Shaping a nanobody against a PqqD family protein

A tryptophan sits in a loop between helices, with valines and charged side chains nearby. It marks our site on the target, a PqqD family protein of the HPr-rel-A system from Desulfacinum. Every structure and outcome we discuss is computed, and nothing is measured in the laboratory.

Here is the target, possibly one domain of the protein: MKREDGRWRANKSWVHPYEWDQTVLYHELSGDLHILSPIAEAVWRRLEEGPAATAELVNRVRGELDLQWTADLEEQVVALFQEMDASGLIERTFP

And here is the starting nanobody: QVQLQESGGGLVQPGGSLRLSCAASGTSVGDFFMGWYRQAPGKERELVASILSDDDTYYAESVEGRFTISRDNVKNTLYLQMNSLKPEDTAMYYCRDTWNNSWGQGTQVTVSS

We number each chain sequentially, without an antibody numbering scheme. That tryptophan is the target's Trp69. At the outset, the binder's Phe33 in CDR1 lies against it and the target's Val58, Glu74 and Val78. The binder's Trp99 in CDR3 meets the target's Trp8, Val78, Phe81 and Gln82. Each mutant is made from, and compared with, the best design so far, which we call the working design.

Mutant 1. S50D scores far below the start. The binder's Ser50, in CDR2, hydrogen-bonds to the target's Glu74, whereas the mutant yields no reliable pose. Aspartate probably fails here because it trades a hydrogen-bond donor for a negative charge facing another one. We keep serine.

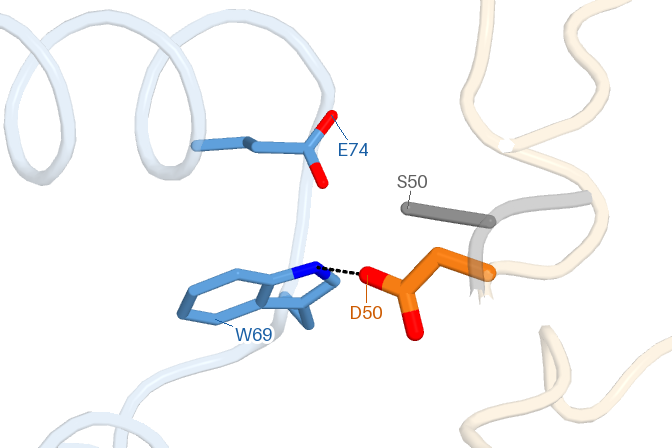
S50D is shown near the target's Trp69 and Glu74, with the old side chain gray, the new one orange and target residues blue. Throughout, dashed lines are the polar contacts of just the one model drawn; the description keeps to bonds found in a majority of the models.

Mutant 2. F33L/S50A/Y58R/R96Y is predicted to be strongly deleterious. The complex cannot be modelled with confidence, so we can only see what is removed: the binder's Phe33 and Tyr58 rings beside the target's Trp69, the Ser50 hydroxyl, and Arg96's salt bridge to the target's Glu75. Any of these could matter.

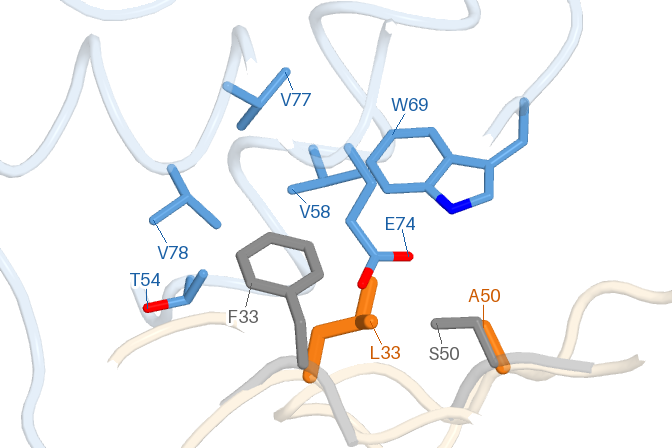
F33L and S50A are overlaid on the earlier pose, near the target's Val58, Trp69, Glu74 and Val78.

Mutant 3. D54E ranks better and becomes the working design. Neither acid at this CDR2 position contacts the target steadily. Elsewhere, the binder's Phe32 gains the target's Val77, Val78 and Phe81, while its Thr98 loses Glu74 and its Tyr58 loses Arg62. The added hydrophobic packing may help, but the contacts do not explain how the change produces it.

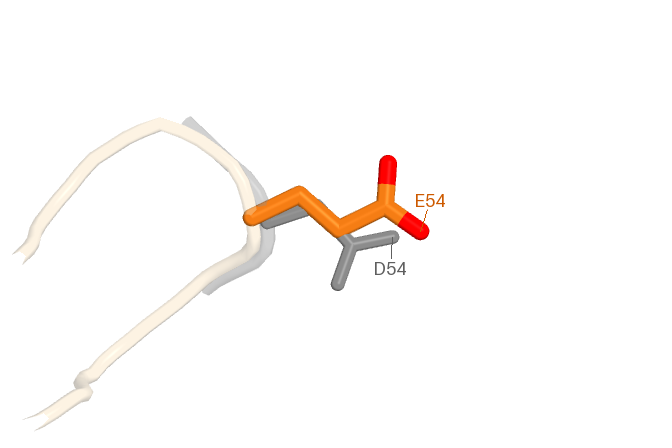
D54E is shown, with no target residue close enough to draw.

Mutant 4. N100Y is predicted to be neutral. Neither side chain at this CDR3 position engages the target consistently, so the ring apparently adds nothing, and the binder's Thr98 slips off the target's Val78. Asparagine stays.

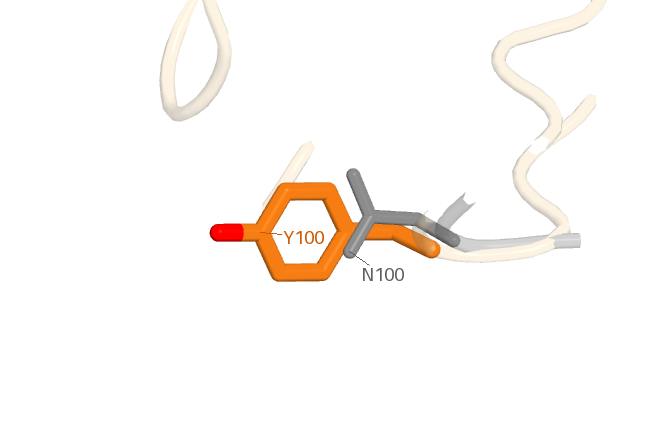
N100Y is shown, with no target residue within drawing range.

Mutant 5. F33R/L52D/T57L/Y58E ranks far worse, and we set it aside. No dependable pose emerges. The binder's Phe33, Leu52 and Tyr58 all lie against the target's Trp69, and all become charged. Burying charges on that largely nonpolar surface is plausibly costly.

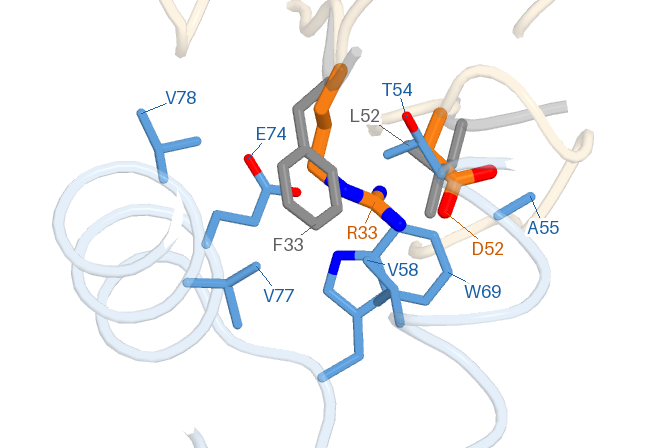
F33R and L52D are overlaid on the earlier pose, near the target's Ala55, Val58, Trp69 and Glu74.

Mutant 6. G30S/F32I/F33K/S50L is predicted to be severely damaging. Again the placement is uncertain. The binder gives up both CDR1 rings, which cover the target's Val77 and Val78, along with the hydroxyl that reaches the target's Glu74. Lysine seems a poor partner for valines, though we cannot separate its effect.

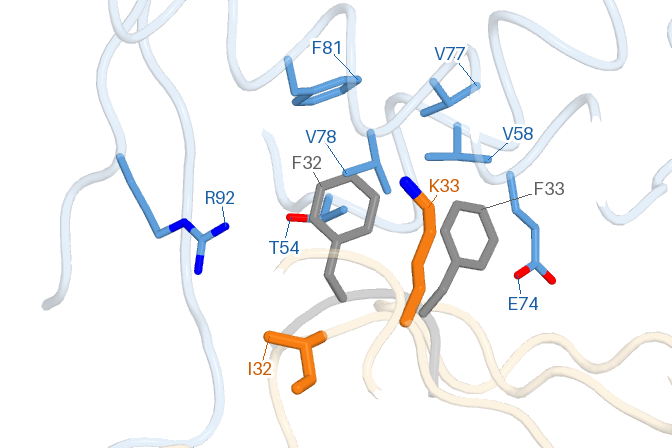
F33K and F32I are overlaid on the earlier pose, near the target's Val58, Val77, Val78 and Phe81.

Mutant 7. G30K/D56T/T57M/Y58M scores level with the working design, which we retain. The binder's Thr56 lacks aspartate's hydrogen bond to the target's Asn59, but its Met58 holds Trp69 and adds Arg62. Lys30 only grazes the target, and Met57 makes no lasting contact. Position 58 apparently need not be aromatic.

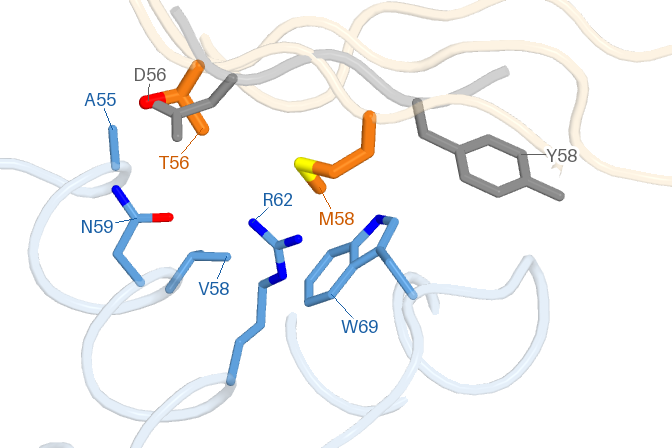
D56T and Y58M are shown beside the target's Asn59, Arg62 and Trp69.

Mutant 8. S50G/D56T/Y58F/R96K ranks worse. The binder's Lys96 preserves the salt bridge to the target's Glu75, and its Phe58 rests against Val58, Arg62 and Trp69. However, Gly50 and Thr56 forfeit hydrogen bonds to the target's Glu74 and Asn59, respectively. Since D56T also appears in the neutral mutant 7, losing serine is the likelier cause.

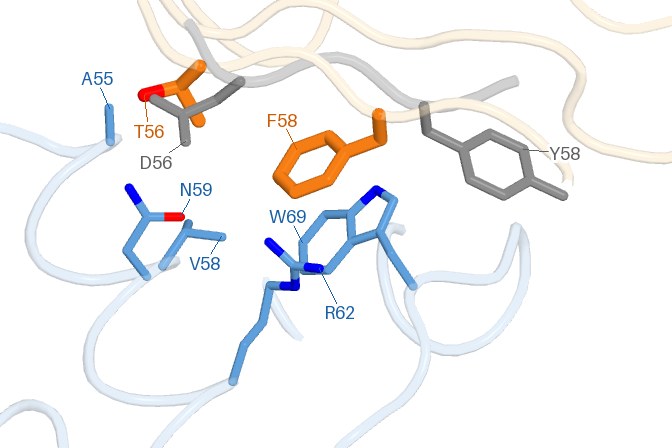
D56T and Y58F are shown beside the target's Val58, Asn59, Arg62 and Trp69.

Mutant 9. S28T/Y58E/T98L/W99F scores far below the working design. Without a trustworthy pose, we have only suspects. Phenylalanine offers less surface than the binder's Trp99 for the target's Trp8, Phe81 and Gln82. Leucine adds bulk beside the target's Val78, and glutamate brings charge to its Trp69.

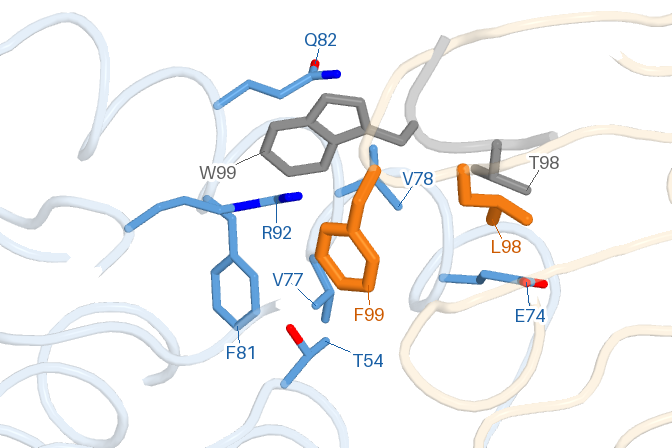
W99F and T98L are shown near the target's Glu74, Val78, Phe81 and Gln82.

Mutant 10. D56N is predicted to be deleterious, so aspartate stays. The binder's Asn56 hydrogen-bonds to the target's Arg62 as well as Asn59, but leaves Trp69. The binder's Ser50 also loses Trp69, and both CDR1 phenylalanines lose the target's Val77. In this setting, lost packing may outweigh the extra hydrogen bond.

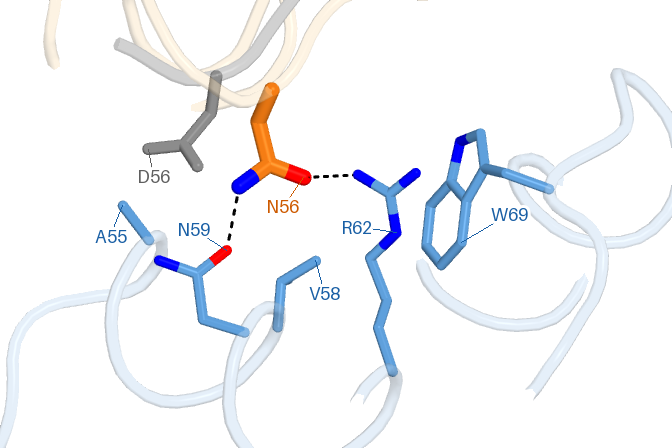
D56N is shown beside the target's Asn59, Arg62 and Trp69.

Mutant 11. D31E/F32Y/L52F/Y58W ranks far worse. The binder's Glu31 gives up aspartate's salt bridge to the target's Arg92. Its Tyr32 hydrogen-bonds to that arginine but abandons Thr54, Val77, Val78 and Phe81. The bulkier Phe52 and Trp58 reach no new partners. The loss of CDR1 packing and charge pairing may be responsible.

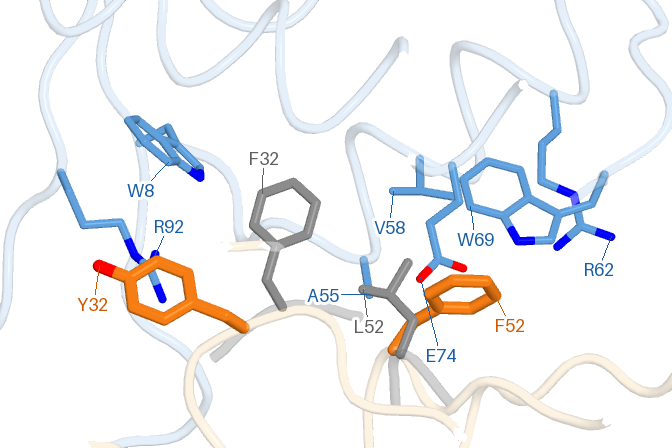
L52F and F32Y are shown with the target's Ala55, Val58, Trp69 and Arg92.

Mutant 12. T27I/F33L/L52I/D56P is predicted to be highly damaging. The binder's Leu33 retains only the target's Glu74, losing Trp69 and the valines. Ile52 and Pro56 also leave Trp69, and proline cannot hydrogen-bond to the target's Asn59. New hydrogen bonds from the binder's Asp31 and Thr57 apparently cannot compensate for the thinner hydrophobic core.

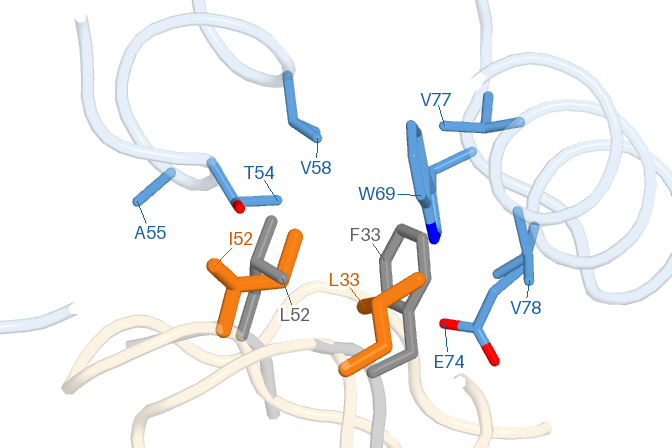
F33L and L52I are shown with the target's Val58, Trp69, Glu74 and Val78.

Mutant 13. S28E/I51N/D56N/Y58I scores above the working design and replaces it. The pose shifts, and CDR1 engages the target's N-terminus: the binder's Glu28 meets Lys2, and its Asp31 hydrogen-bonds to the backbone of Arg3 and Glu4. The binder's Phe32 leaves Val77, Val78 and Phe81, while its Ile58 touches Arg62 and Trp69. Asn51 and Asn56 make little or no contact. D56N scores below the working design when tried alone, so the gain probably depends on its companions.

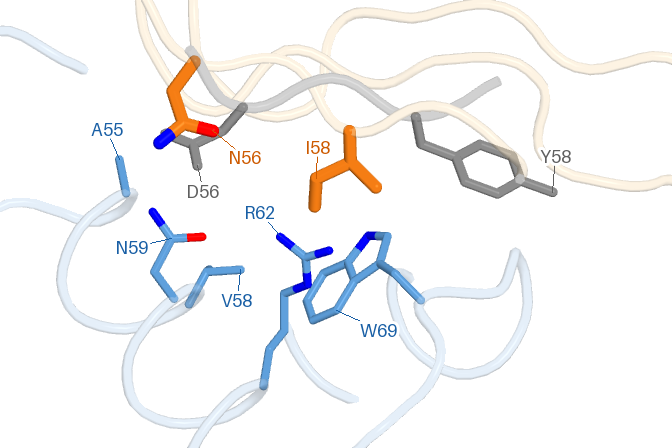
Y58I and D56N are shown beside the target's Asn59, Arg62 and Trp69.

Mutant 14. L52Y ranks far worse, and leucine stays. Tyrosine at this CDR2 position keeps leucine's partners, the target's Ala55 and Val58, and adds hydrogen bonds to Asn59 and Arg62. The contacts alone do not explain the drop. Every replacement tried here belongs to a poorly ranked mutant, suggesting that leucine's particular shape matters.

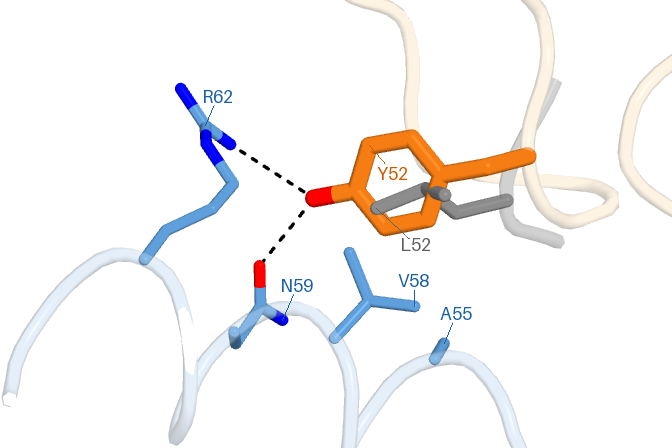
L52Y is shown with the target's Ala55, Val58, Asn59 and Arg62.

Mutant 15. E28S/F32Y/S53G/T57I is predicted to be beneficial, and we carry it forward. The binder's Tyr32 keeps the ring's contacts with the target's Arg3, Glu4 and Thr54, and hydrogen-bonds to Arg92. Unlike in mutant 11, it has no valine packing to surrender, which may explain the contrast. Ser28 still touches the target's Lys2, and Gly53 and Ile57 contact little or nothing. The binder's Leu52 trades Ala55 for Arg62 and Trp69. No single change can claim the credit.

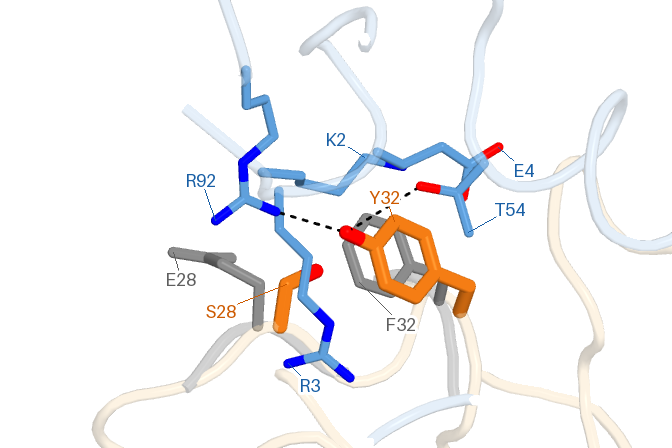
F32Y and E28S are shown with the target's Lys2, Arg3, Glu4, Thr54 and Arg92.

Mutant 16. Y32F/G53V/I58Y/T98L scores far below the working design. No pose is convincing. The binder loses the Tyr32 and Thr98 hydroxyls, which bond to the target's Arg92 and Glu74, respectively, and gains bulk in CDR2. T98L also features in mutant 9, which makes it a suspect without isolating it.

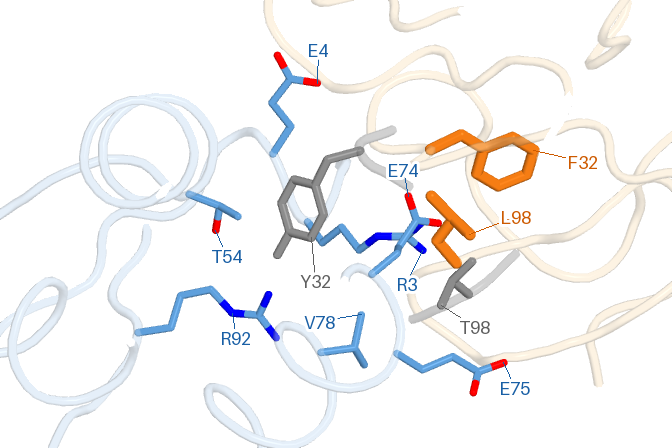
T98L and Y32F are overlaid on the earlier pose, near the target's Arg3, Glu74, Val78 and Arg92.

Our best design is therefore mutant 15, which ranks far better than the start and has a confidently predicted interface. Its net changes are F32Y/I51N/S53G/D54E/D56N/T57I/Y58I.

Here is its sequence: QVQLQESGGGLVQPGGSLRLSCAASGTSVGDYFMGWYRQAPGKERELVASNLGEDNIIYAESVEGRFTISRDNVKNTLYLQMNSLKPEDTAMYYCRDTWNNSWGQGTQVTVSS

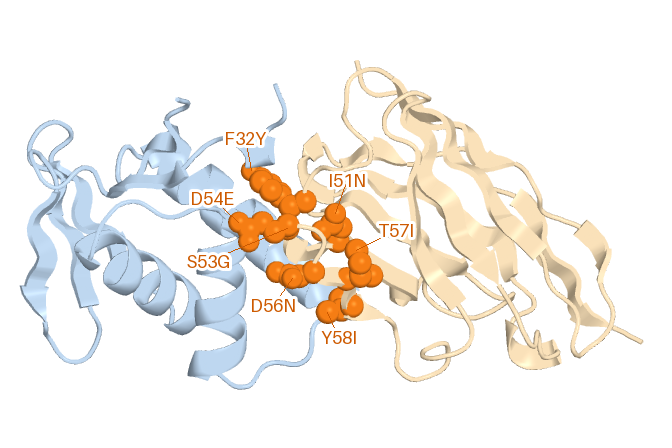
The final complex shows the target in pale blue and the binder in pale orange, with side chains that differ from the start as orange spheres.

So what does this target want? The predictions favor hydrophobic cover over its Val58 and Trp69, supplied by the binder's Phe33 and Leu52, with Leu47 and Ile58 also against the tryptophan. They favor hydroxyls for the target's Glu74, from the binder's Ser50, Thr98 and Tyr37, and a positive side chain at binder position 96 for Glu75. The binder's large Trp99 covers the target's Trp8, Val78 and Phe81. In the final pose, the binder's Asp31 and Tyr32 hold the target's N-terminus, its Asp97 pairs with Arg3, and the tyrosine hydroxyl reaches Arg92.

The predictions argue most directly against an acid at binder position 50 or tyrosine at 52. From combined changes, they also caution against replacing Phe33, charging the surface facing Trp69, or putting leucine at 98. Extra hydrogen bonds alone are no guarantee: the models favor those that leave the hydrophobic fit intact.